# Redesigning a minibinder for a Roadblock/LAMTOR2 domain-containing protein

The target, a Roadblock/LAMTOR2 domain-containing protein: MVAKNEFDPLIKKIGKLNKKIRFIAIIHKNGKILKSEMRDEVPSLLKTKNEEKFCQDVTARRKMREEFDKSLGKVRFVNVERENISQIVMYAKTKSLFITVEPEISITDKTKIISQIKKLTVNLK

The starting minibinder: SDDDSEENQAYLKALVKQLKKQGMSDEDIVIYLFFSLAQRSNISEPEGYTRPNGDGSFDVYFFDANKKELYKVKV

Folding the sequences together gives this model.
């Protein structure tokens, strides 16, 4: 029997939003990865050590962006378009949600993913 | 360029009108605009900053390593 993680229900719900979601991570504001999951049949584009570096980068960039919150307001989401992957980051109070999606995903589907994640994470601290 | 910025502003205005006609919520329209503009403008790291202005419009910011742009879009 596998020990349950408190974030497993959330990650399952996010993963079901769209077949083009590849990777989901919940990252504490202190940089620790609390839970992550790669879709079973999706080859990793990065070695495990480099995935940790991506998640650490999420935390560092959050700190940088939040320096402008007084002037620009809070970040609603971050999107990075790459040739082989699209990265989406959303911030909760003490956690960041990091997902990757296939680059062919439609704008309509990306919009729905973000909208539904906001609903799914309304109580995430 | 200045010409590209004016084209993008006109594009965003027309897109908002279309999306409202389809019944999309204001919040979802803002999300859609960021993705549409990023795709159109080849911006590698569009960020989702919005700030309401109190007159029914929103400021929309893009940040990347090379430029920061502001669009005022009524949603």
């Amino acid at each position: 029997m596998v020990a349950k993680n408190e974030f497993d229900p959330l990650i399952k719900k996010i993963g079901k939003l769209n077949k083009k979601i590849r990777f989901i991570a919940i990252i504490h504001k202190n940089g620790k990865i609390l839970k992550s999951e790669m879709r079973d049949e999706v080859p990793s584009l990065l070695k495990t050590k480099n995935e940790e570096k991506f998640c650490q980068d999420v935390t560092a960039r959050r700190k940088m962006r939040e320096e402008f919150d007084k002037s620009l307001g809070k970040v609603r989401f971050v999107n990075v378009e790459r040739e082989n992957i699209s990265q989406i980051v959303m911030y909760a109070k003490t956690k960041s949600l990091f997902i990757t999606v296939e680059p062919e995903i439609s704008i309509t589907d990306k919009t729905k993913i973000i909208s539904q994640i906001k609903k799914l994470t309304v109580n995430l601290k | 360029s200045d010409d590209d910025s004016e084209e993008n502003q006109a594009y965003l205005k027309a897109l908002v009108k279309q999306l409202k006609k389809q019944g999309m919520s204001d919040e979802d329209i803002v999300i859609y605009l960021f993705f549409s503009l990023a795709q159109r403008s080849n911006i590698s790291e569009p960020e989702g900053y919005t700030r309401p202005n109190g007159d029914g419009s929103f400021d929309v910011y893009f940040f990347d390593a090379n430029k920061k742009e502001l669009y005022k879009v009524k949603v």

All structures and outcomes here were computed rather than measured, with each swap's effect inferred from a predicted complex.

## 1. E45T and P46N

The predicted interaction with the target suffered in the E45T/P46N mutant. In the starting design, E45 on the binder's first strand formed salt bridges with the target's R61 and R65 and rested against V80, while the binder's P46 only grazed target N79. The mutant could not be placed reliably. Losing the negative charge may have mattered, though either swap could have been responsible. The starting design remained the parent.

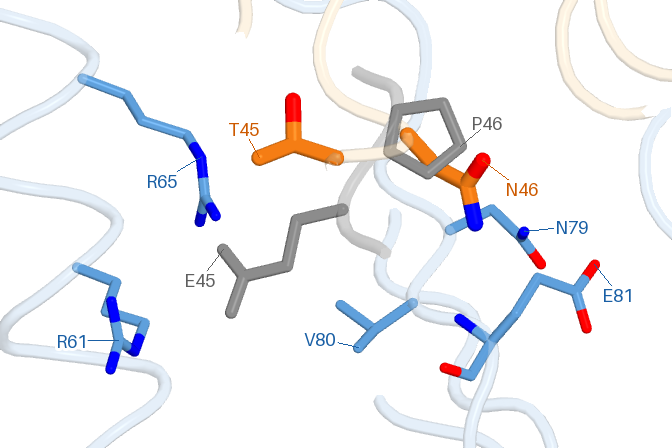
E45T and P46N near target R61, R65 and N79, with old side chains in gray, new ones in orange and target residues in blue. The close-ups each come from a single predicted structure, whose polar contacts are dashed; a bond that most other predictions lack is treated as absent in the text.

## 2. A38Q and Q39K

Owing to A38Q and Q39K, the modelled complex strengthened. On the binder's second helix, A38 had made no lasting contact. Glutamine reached across to hydrogen-bond with target N79, including its backbone, and to touch E81. The binder's K39 lay against target I107, as Q39 had. The new hydrogen bonds were the likeliest source of the gain, although the swaps arrived together. This mutant became the parent.

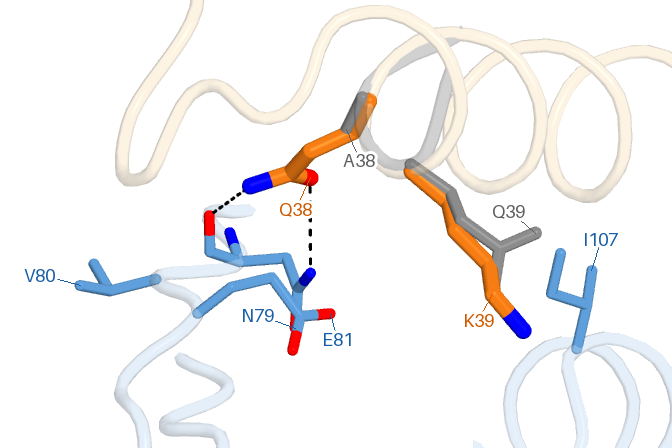
A38Q and Q39K with target N79, E81 and I107.

## 3. V30I and Q38A

For V30I with Q38A, the prediction was a large loss of affinity. Isoleucine, also on the second helix, settled against the target's R76, which valine had hardly reached. Alanine, however, gave up the hydrogen bonds to target N79 and the contact with E81. The added nonpolar contact may have been a poor trade for that polar anchor. Both swaps were dropped.

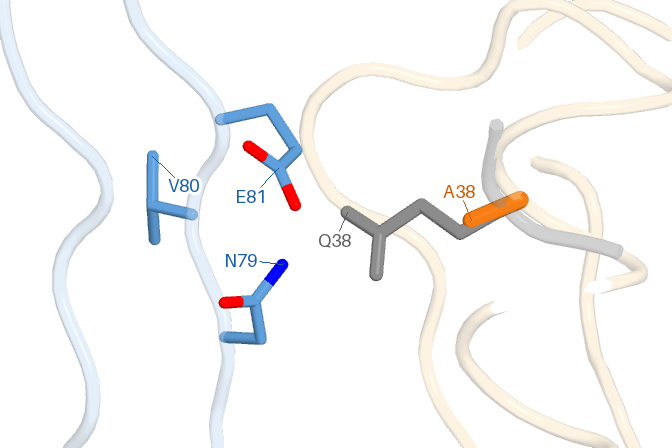
Q38A beside target N79, V80 and E81.

## 4. Q38A and K67Q

For predicted binding, Q38A with K67Q was harmful. Alanine again lost hold of target N79 and E81, and the binder's E45 lost its salt bridge to target R65. Loop position 67 made no consistent contact as either lysine or glutamine. Two setbacks sharing Q38A suggested that the glutamine mattered, though neither isolated it. The parent stayed.

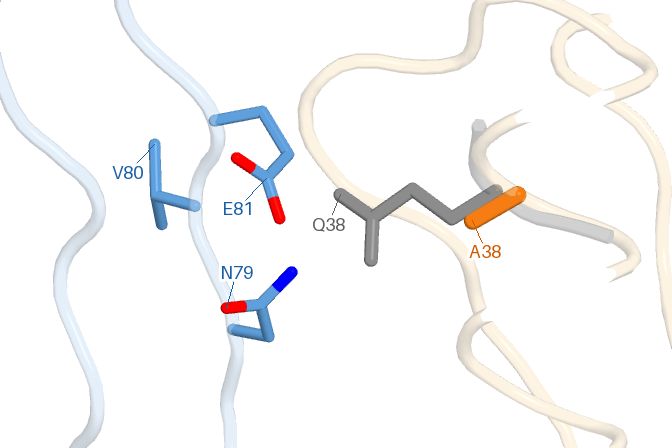
Q38A facing target N79 and E81.

## 5. I31L and F34Y

Swapping in I31L and F34Y gave a weaker predicted binder. Both helix positions kept their partners: leucine met the target's F77, T111 and I114, and tyrosine met F77. Nearby, the binder's Y32 slipped off target T111. This largely nonpolar patch may be sensitive to side-chain shape or an added hydroxyl, but the contacts gave no clear cause. Neither swap was kept.

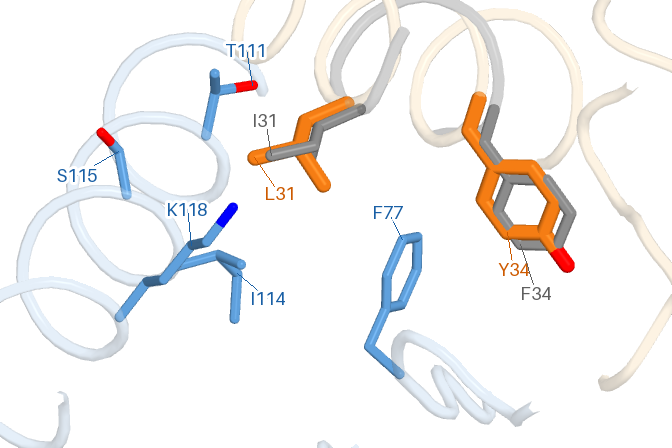
I31L and F34Y against target F77, T111 and I114.

## 6. P46I

P46I was judged unfavorable for predicted binding. Unlike proline, isoleucine has a backbone NH to donate, and this strand position now formed a backbone hydrogen bond with target N79. The binder's E47 also gained a salt bridge to target R65. On the other hand, binder S44 lost a hydrogen bond to the backbone of target E81, and binder Y32 left target T108. Those losses may have outweighed the gains, and the parent stood.

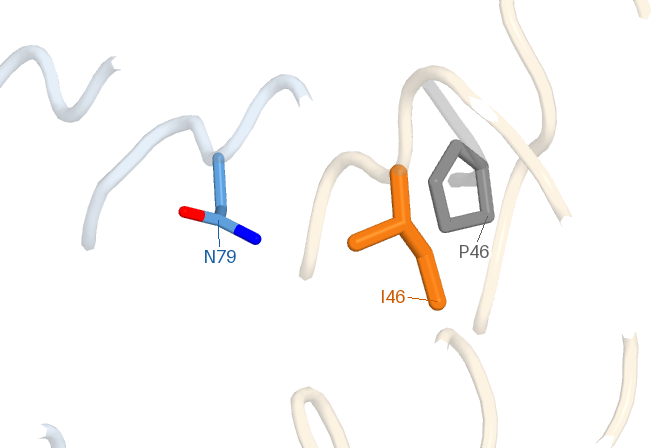
P46I next to target N79.

## 7. F35H and K39L

The modelled interaction suffered badly with F35H and K39L. In the parent, F35 reached from the second helix to the target's F77, N79, I107, K110, T111 and I114, while K39 touched I107. No dependable arrangement emerged for the mutant. Smaller, more polar histidine probably suited that mostly greasy site poorly, although K39L could have contributed. The pair was discarded.

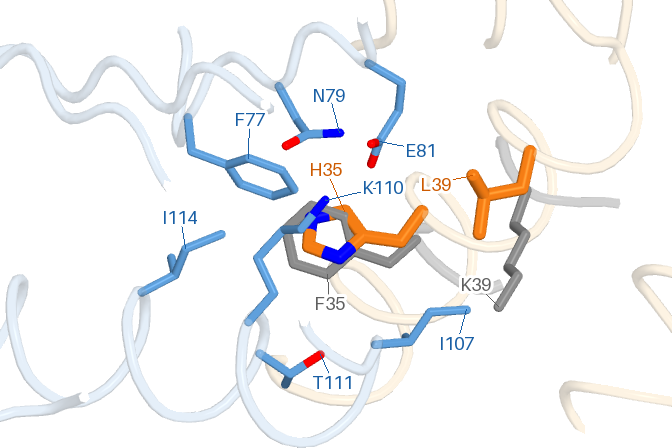
F35H and K39L with target F77, N79, I107, K110 and I114.

## 8. S36Y

With S36Y, the predicted complex weakened. Serine on the second helix had only brushed the target's I107, whereas tyrosine lay against it. Meanwhile, binder Y32 lost target T111, and binder S44 lost a hydrogen bond to the backbone of target E81. The bulky ring may have nudged its surroundings out of place. Serine was retained.

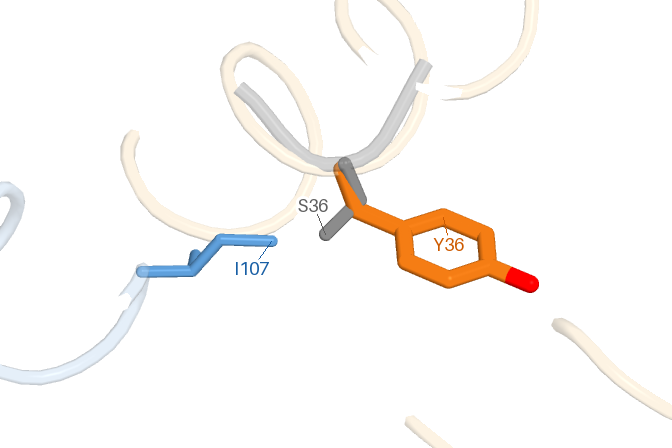
S36Y beside target I107.

## 9. Y49N

The forecast for Y49N was a gain of affinity. In the parent, this tyrosine on the first strand had no stable contact with the target. Asparagine formed a hydrogen bond with the target's R76, suggesting that a compact polar group suited the spot better than a large ring. Y49N joined A38Q and Q39K in the new parent.

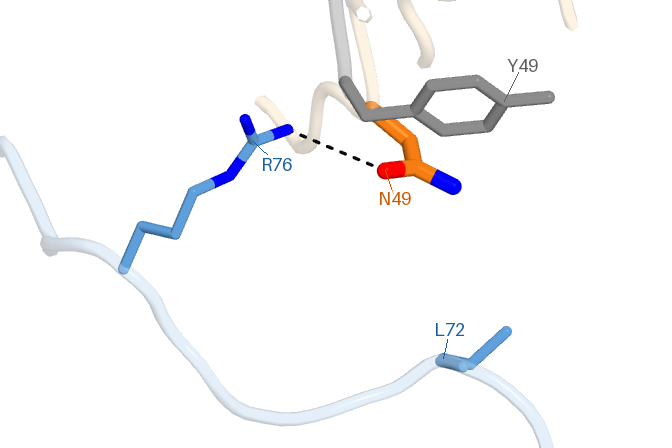
Y49N near target L72 and R76.

## 10. E45D

E45D was very harmful to predicted binding. Aspartate kept glutamate's salt bridges to the target's R61 and R65 and its contact with V80, and the binder's E47 even gained a bridge to R65. The contacts therefore did not explain the drop. Perhaps the shorter side chain strained the geometry, or aspartate's weaker preference for strands told against it. Glutamate stayed.

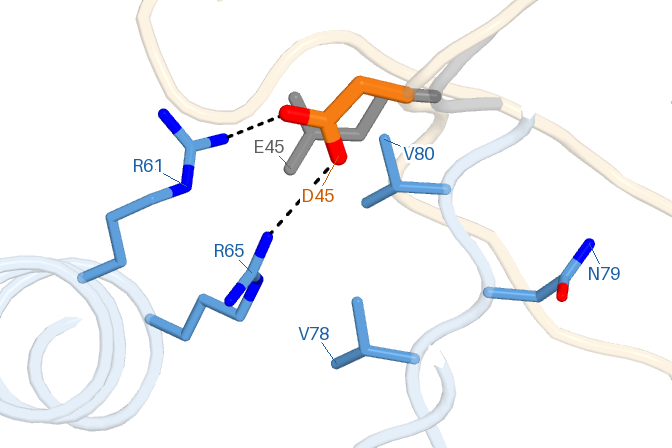
E45D with target R61, R65 and V80.

## 11. Y32I and Y71N

Bringing in Y32I and Y71N left the binder weaker in the prediction. On the second helix, Y32 had spanned the target's I107, T108 and T111, but isoleucine missed T108. The binder's F35 also lost target T111, and its Q38 lost target E81. Position 71, on the binder's third strand, had no regular target contact either way. Reduced coverage of the target's helix was a plausible cause, though Y71N could have affected the binder's own fold. Neither was carried forward.

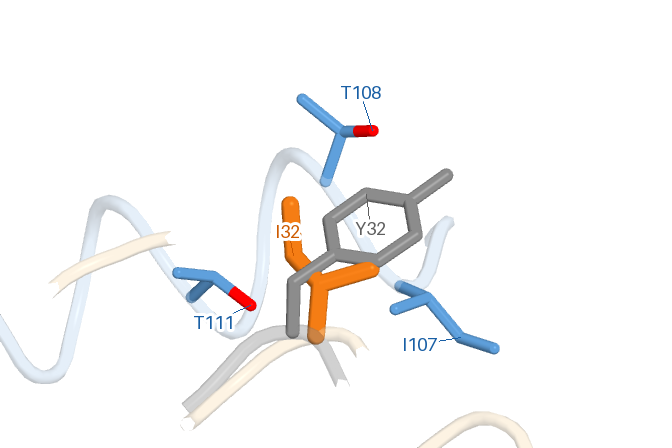
Y32I against target I107, T108 and T111.

## 12. P46I and G48L

The computed verdict on P46I with G48L was favorable. Both first-strand positions had previously only skimmed the target. Now I46 made a backbone hydrogen bond with target N79, while L48 paired its backbone with target R76 and F77 and laid its side chain against both. The binder's strand thus extended the target's sheet.

The helix contacts shifted too: binder I31 and F35 left target F77, and binder F34 gained target N79. Since P46I alone had hurt an earlier parent, the gain probably came from leucine or from the combination. This mutant became the parent.

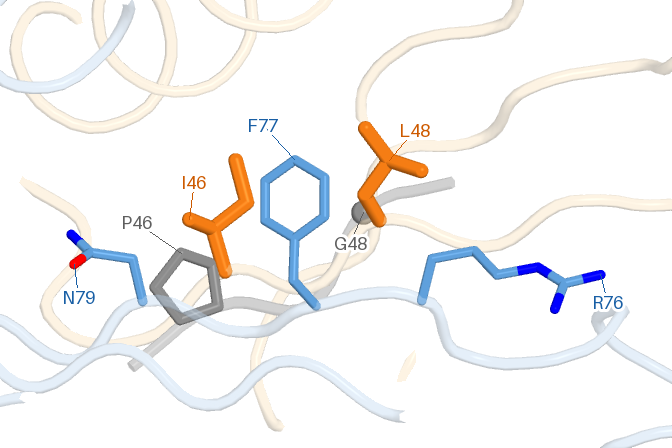
P46I and G48L with target R76, F77 and N79, the old binder overlaid on the new pose.

## 13. R51K

The predicted interaction suffered greatly in the R51K mutant. Arginine, on the first strand, had hydrogen-bonded to the backbone of the target's S71, but lysine made only glancing contact. The charge was unchanged, so arginine's reach and hydrogen-bonding geometry were probably what counted. R51 stayed.

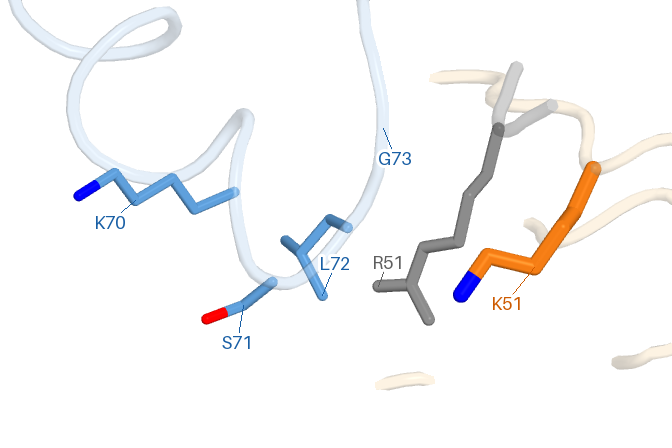
R51K near target K70, S71, L72 and G73.

## 14. F35L and S44R

Owing to F35L and S44R, the modelled complex weakened sharply. Leucine on the helix still met the target's N79, I107 and K110 but no longer reached I114. Arginine at loop position 44 kept serine's backbone hydrogen bond with target E81. Elsewhere, binder F34 lost target N79 and binder N49 lost target V75. An underfilled site at 35 or extra bulk at 44 could have been responsible. Both swaps were set aside.

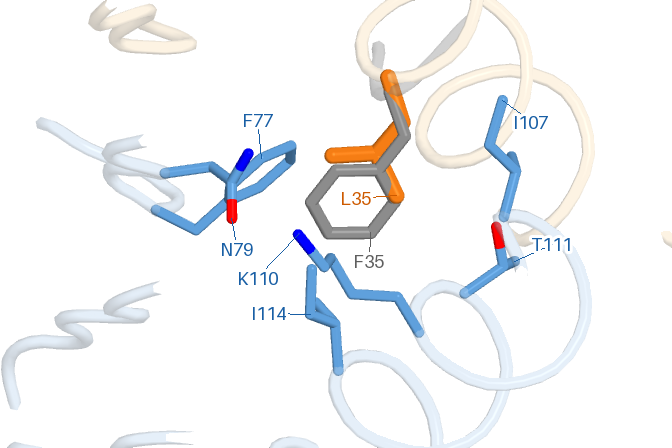
F35L among target N79, I107, K110 and I114.

## 15. S44R and K67F

S44R with K67F brought a large predicted loss of affinity. In the parent, S44 had paired with the backbone of target E81. The binder's loop residue K67 had come to rest against target F68 and L72, close to the like charge of R65. Phenylalanine might have seemed a good match there, but the mutant had no trustworthy placement, so the effects of the swaps could not be separated. The parent was unchanged.

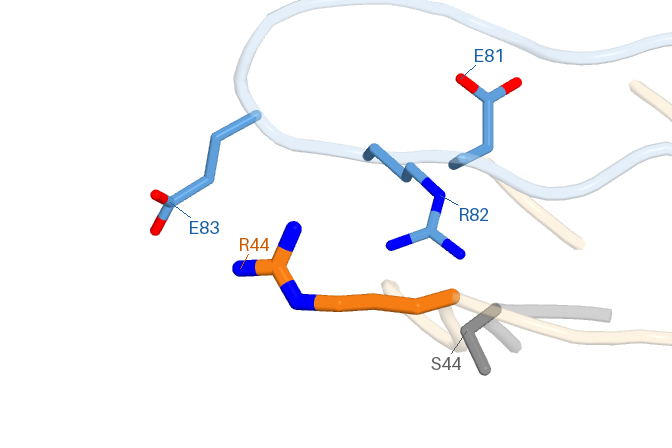
S44R beside target E81, R82 and E83.

## 16. L48V

For predicted binding, L48V was highly damaging. Leucine had both paired with and leaned against the target's R76 and F77, and with valine the binder found no convincing position. Valine generally suits strands, so its shorter reach or different branching was the more likely problem. Leucine was kept.

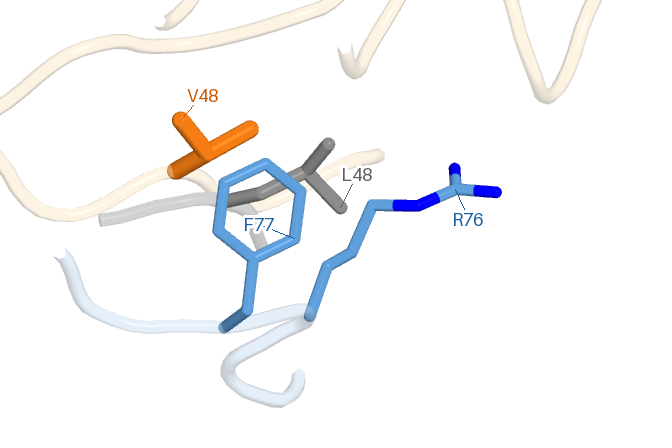
L48V next to target R76 and F77.

## 17. S44V

Swapping in S44V produced a much weaker predicted binder. The backbone hydrogen bond with target E81 survived, and the binder's helix even picked up contacts with target F77, N79 and T111, leaving the drop unexplained. Together with the S44R mutants, this hinted that the loop needed a small, polar residue. Serine remained.

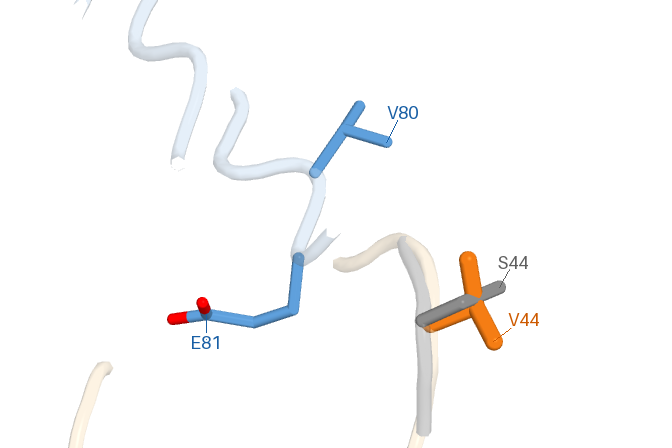
S44V beside target V80 and E81.

## 18. L48G

The predicted effect of L48G was strongly unfavorable. Glycine preserved the backbone hydrogen bonds with the target's R76 and F77 but had no side chain to set against them. The binder's N49 also lost its hydrogen bond to the backbone of target G73 and its contact with V75. Because I46 was still present, this reversal showed that the earlier gain depended on leucine, which probably both filled space and steadied the strand. The swap was not kept.

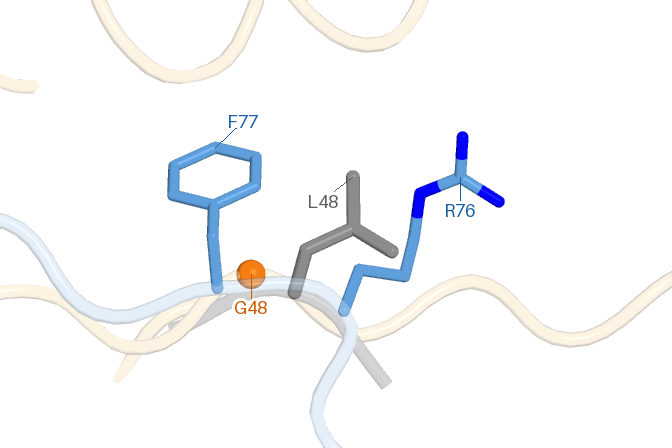
L48G next to target R76 and F77.

## The best design

Mutant 12 was the best overall, carrying A38Q, Q39K, P46I, G48L and Y49N. It was predicted to bind far better than the starting design, with a confidently modelled interface.

Its sequence: SDDDSEENQAYLKALVKQLKKQGMSDEDIVIYLFFSLQKRSNISEIELNTRPNGDGSFDVYFFDANKKELYKVKV

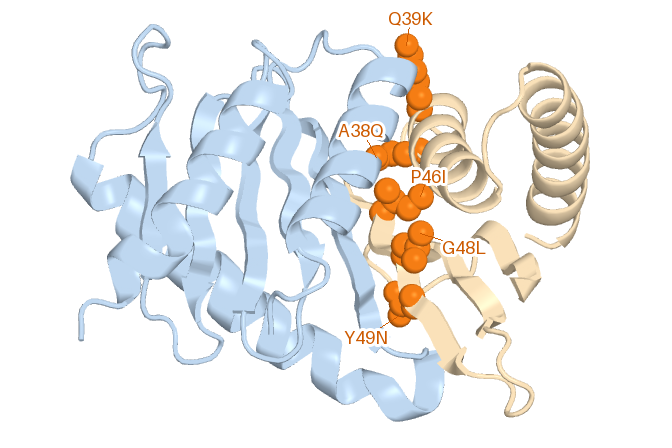
The final complex, with the target in pale blue, the binder in pale orange and side chains that differ from the start as orange spheres.

## What this target wants

The predictions favored a binder strand running along the target's K74 to E81, with a helix alongside. On the strand, leucine at binder position 48 covered target R76 and F77, and isoleucine at 46 paired with target N79 but appeared in an improved design only together with that leucine. Asparagine suited position 49, finally hydrogen-bonding to the backbone of target L72 and G73. Glutamate at 45 faced target R65, arginine at 51 reached the backbone of target S71, and serine was preferred in the loop at 44.

On the helix, the predictions favored the binder's I31, Y32, F34 and F35 against the largely nonpolar surface around target F77, I107, T111 and I114, with glutamine at 38 hydrogen-bonding to target N79. Much of that evidence came from paired swaps, so the individual contributions were less certain.

They disfavored shortening the side chain at 48, enlarging those at 36 or 44, and placing an ordinary-looking substitute at a key polar position: E45D and R51K both preserved charge, yet each carried a heavy predicted cost.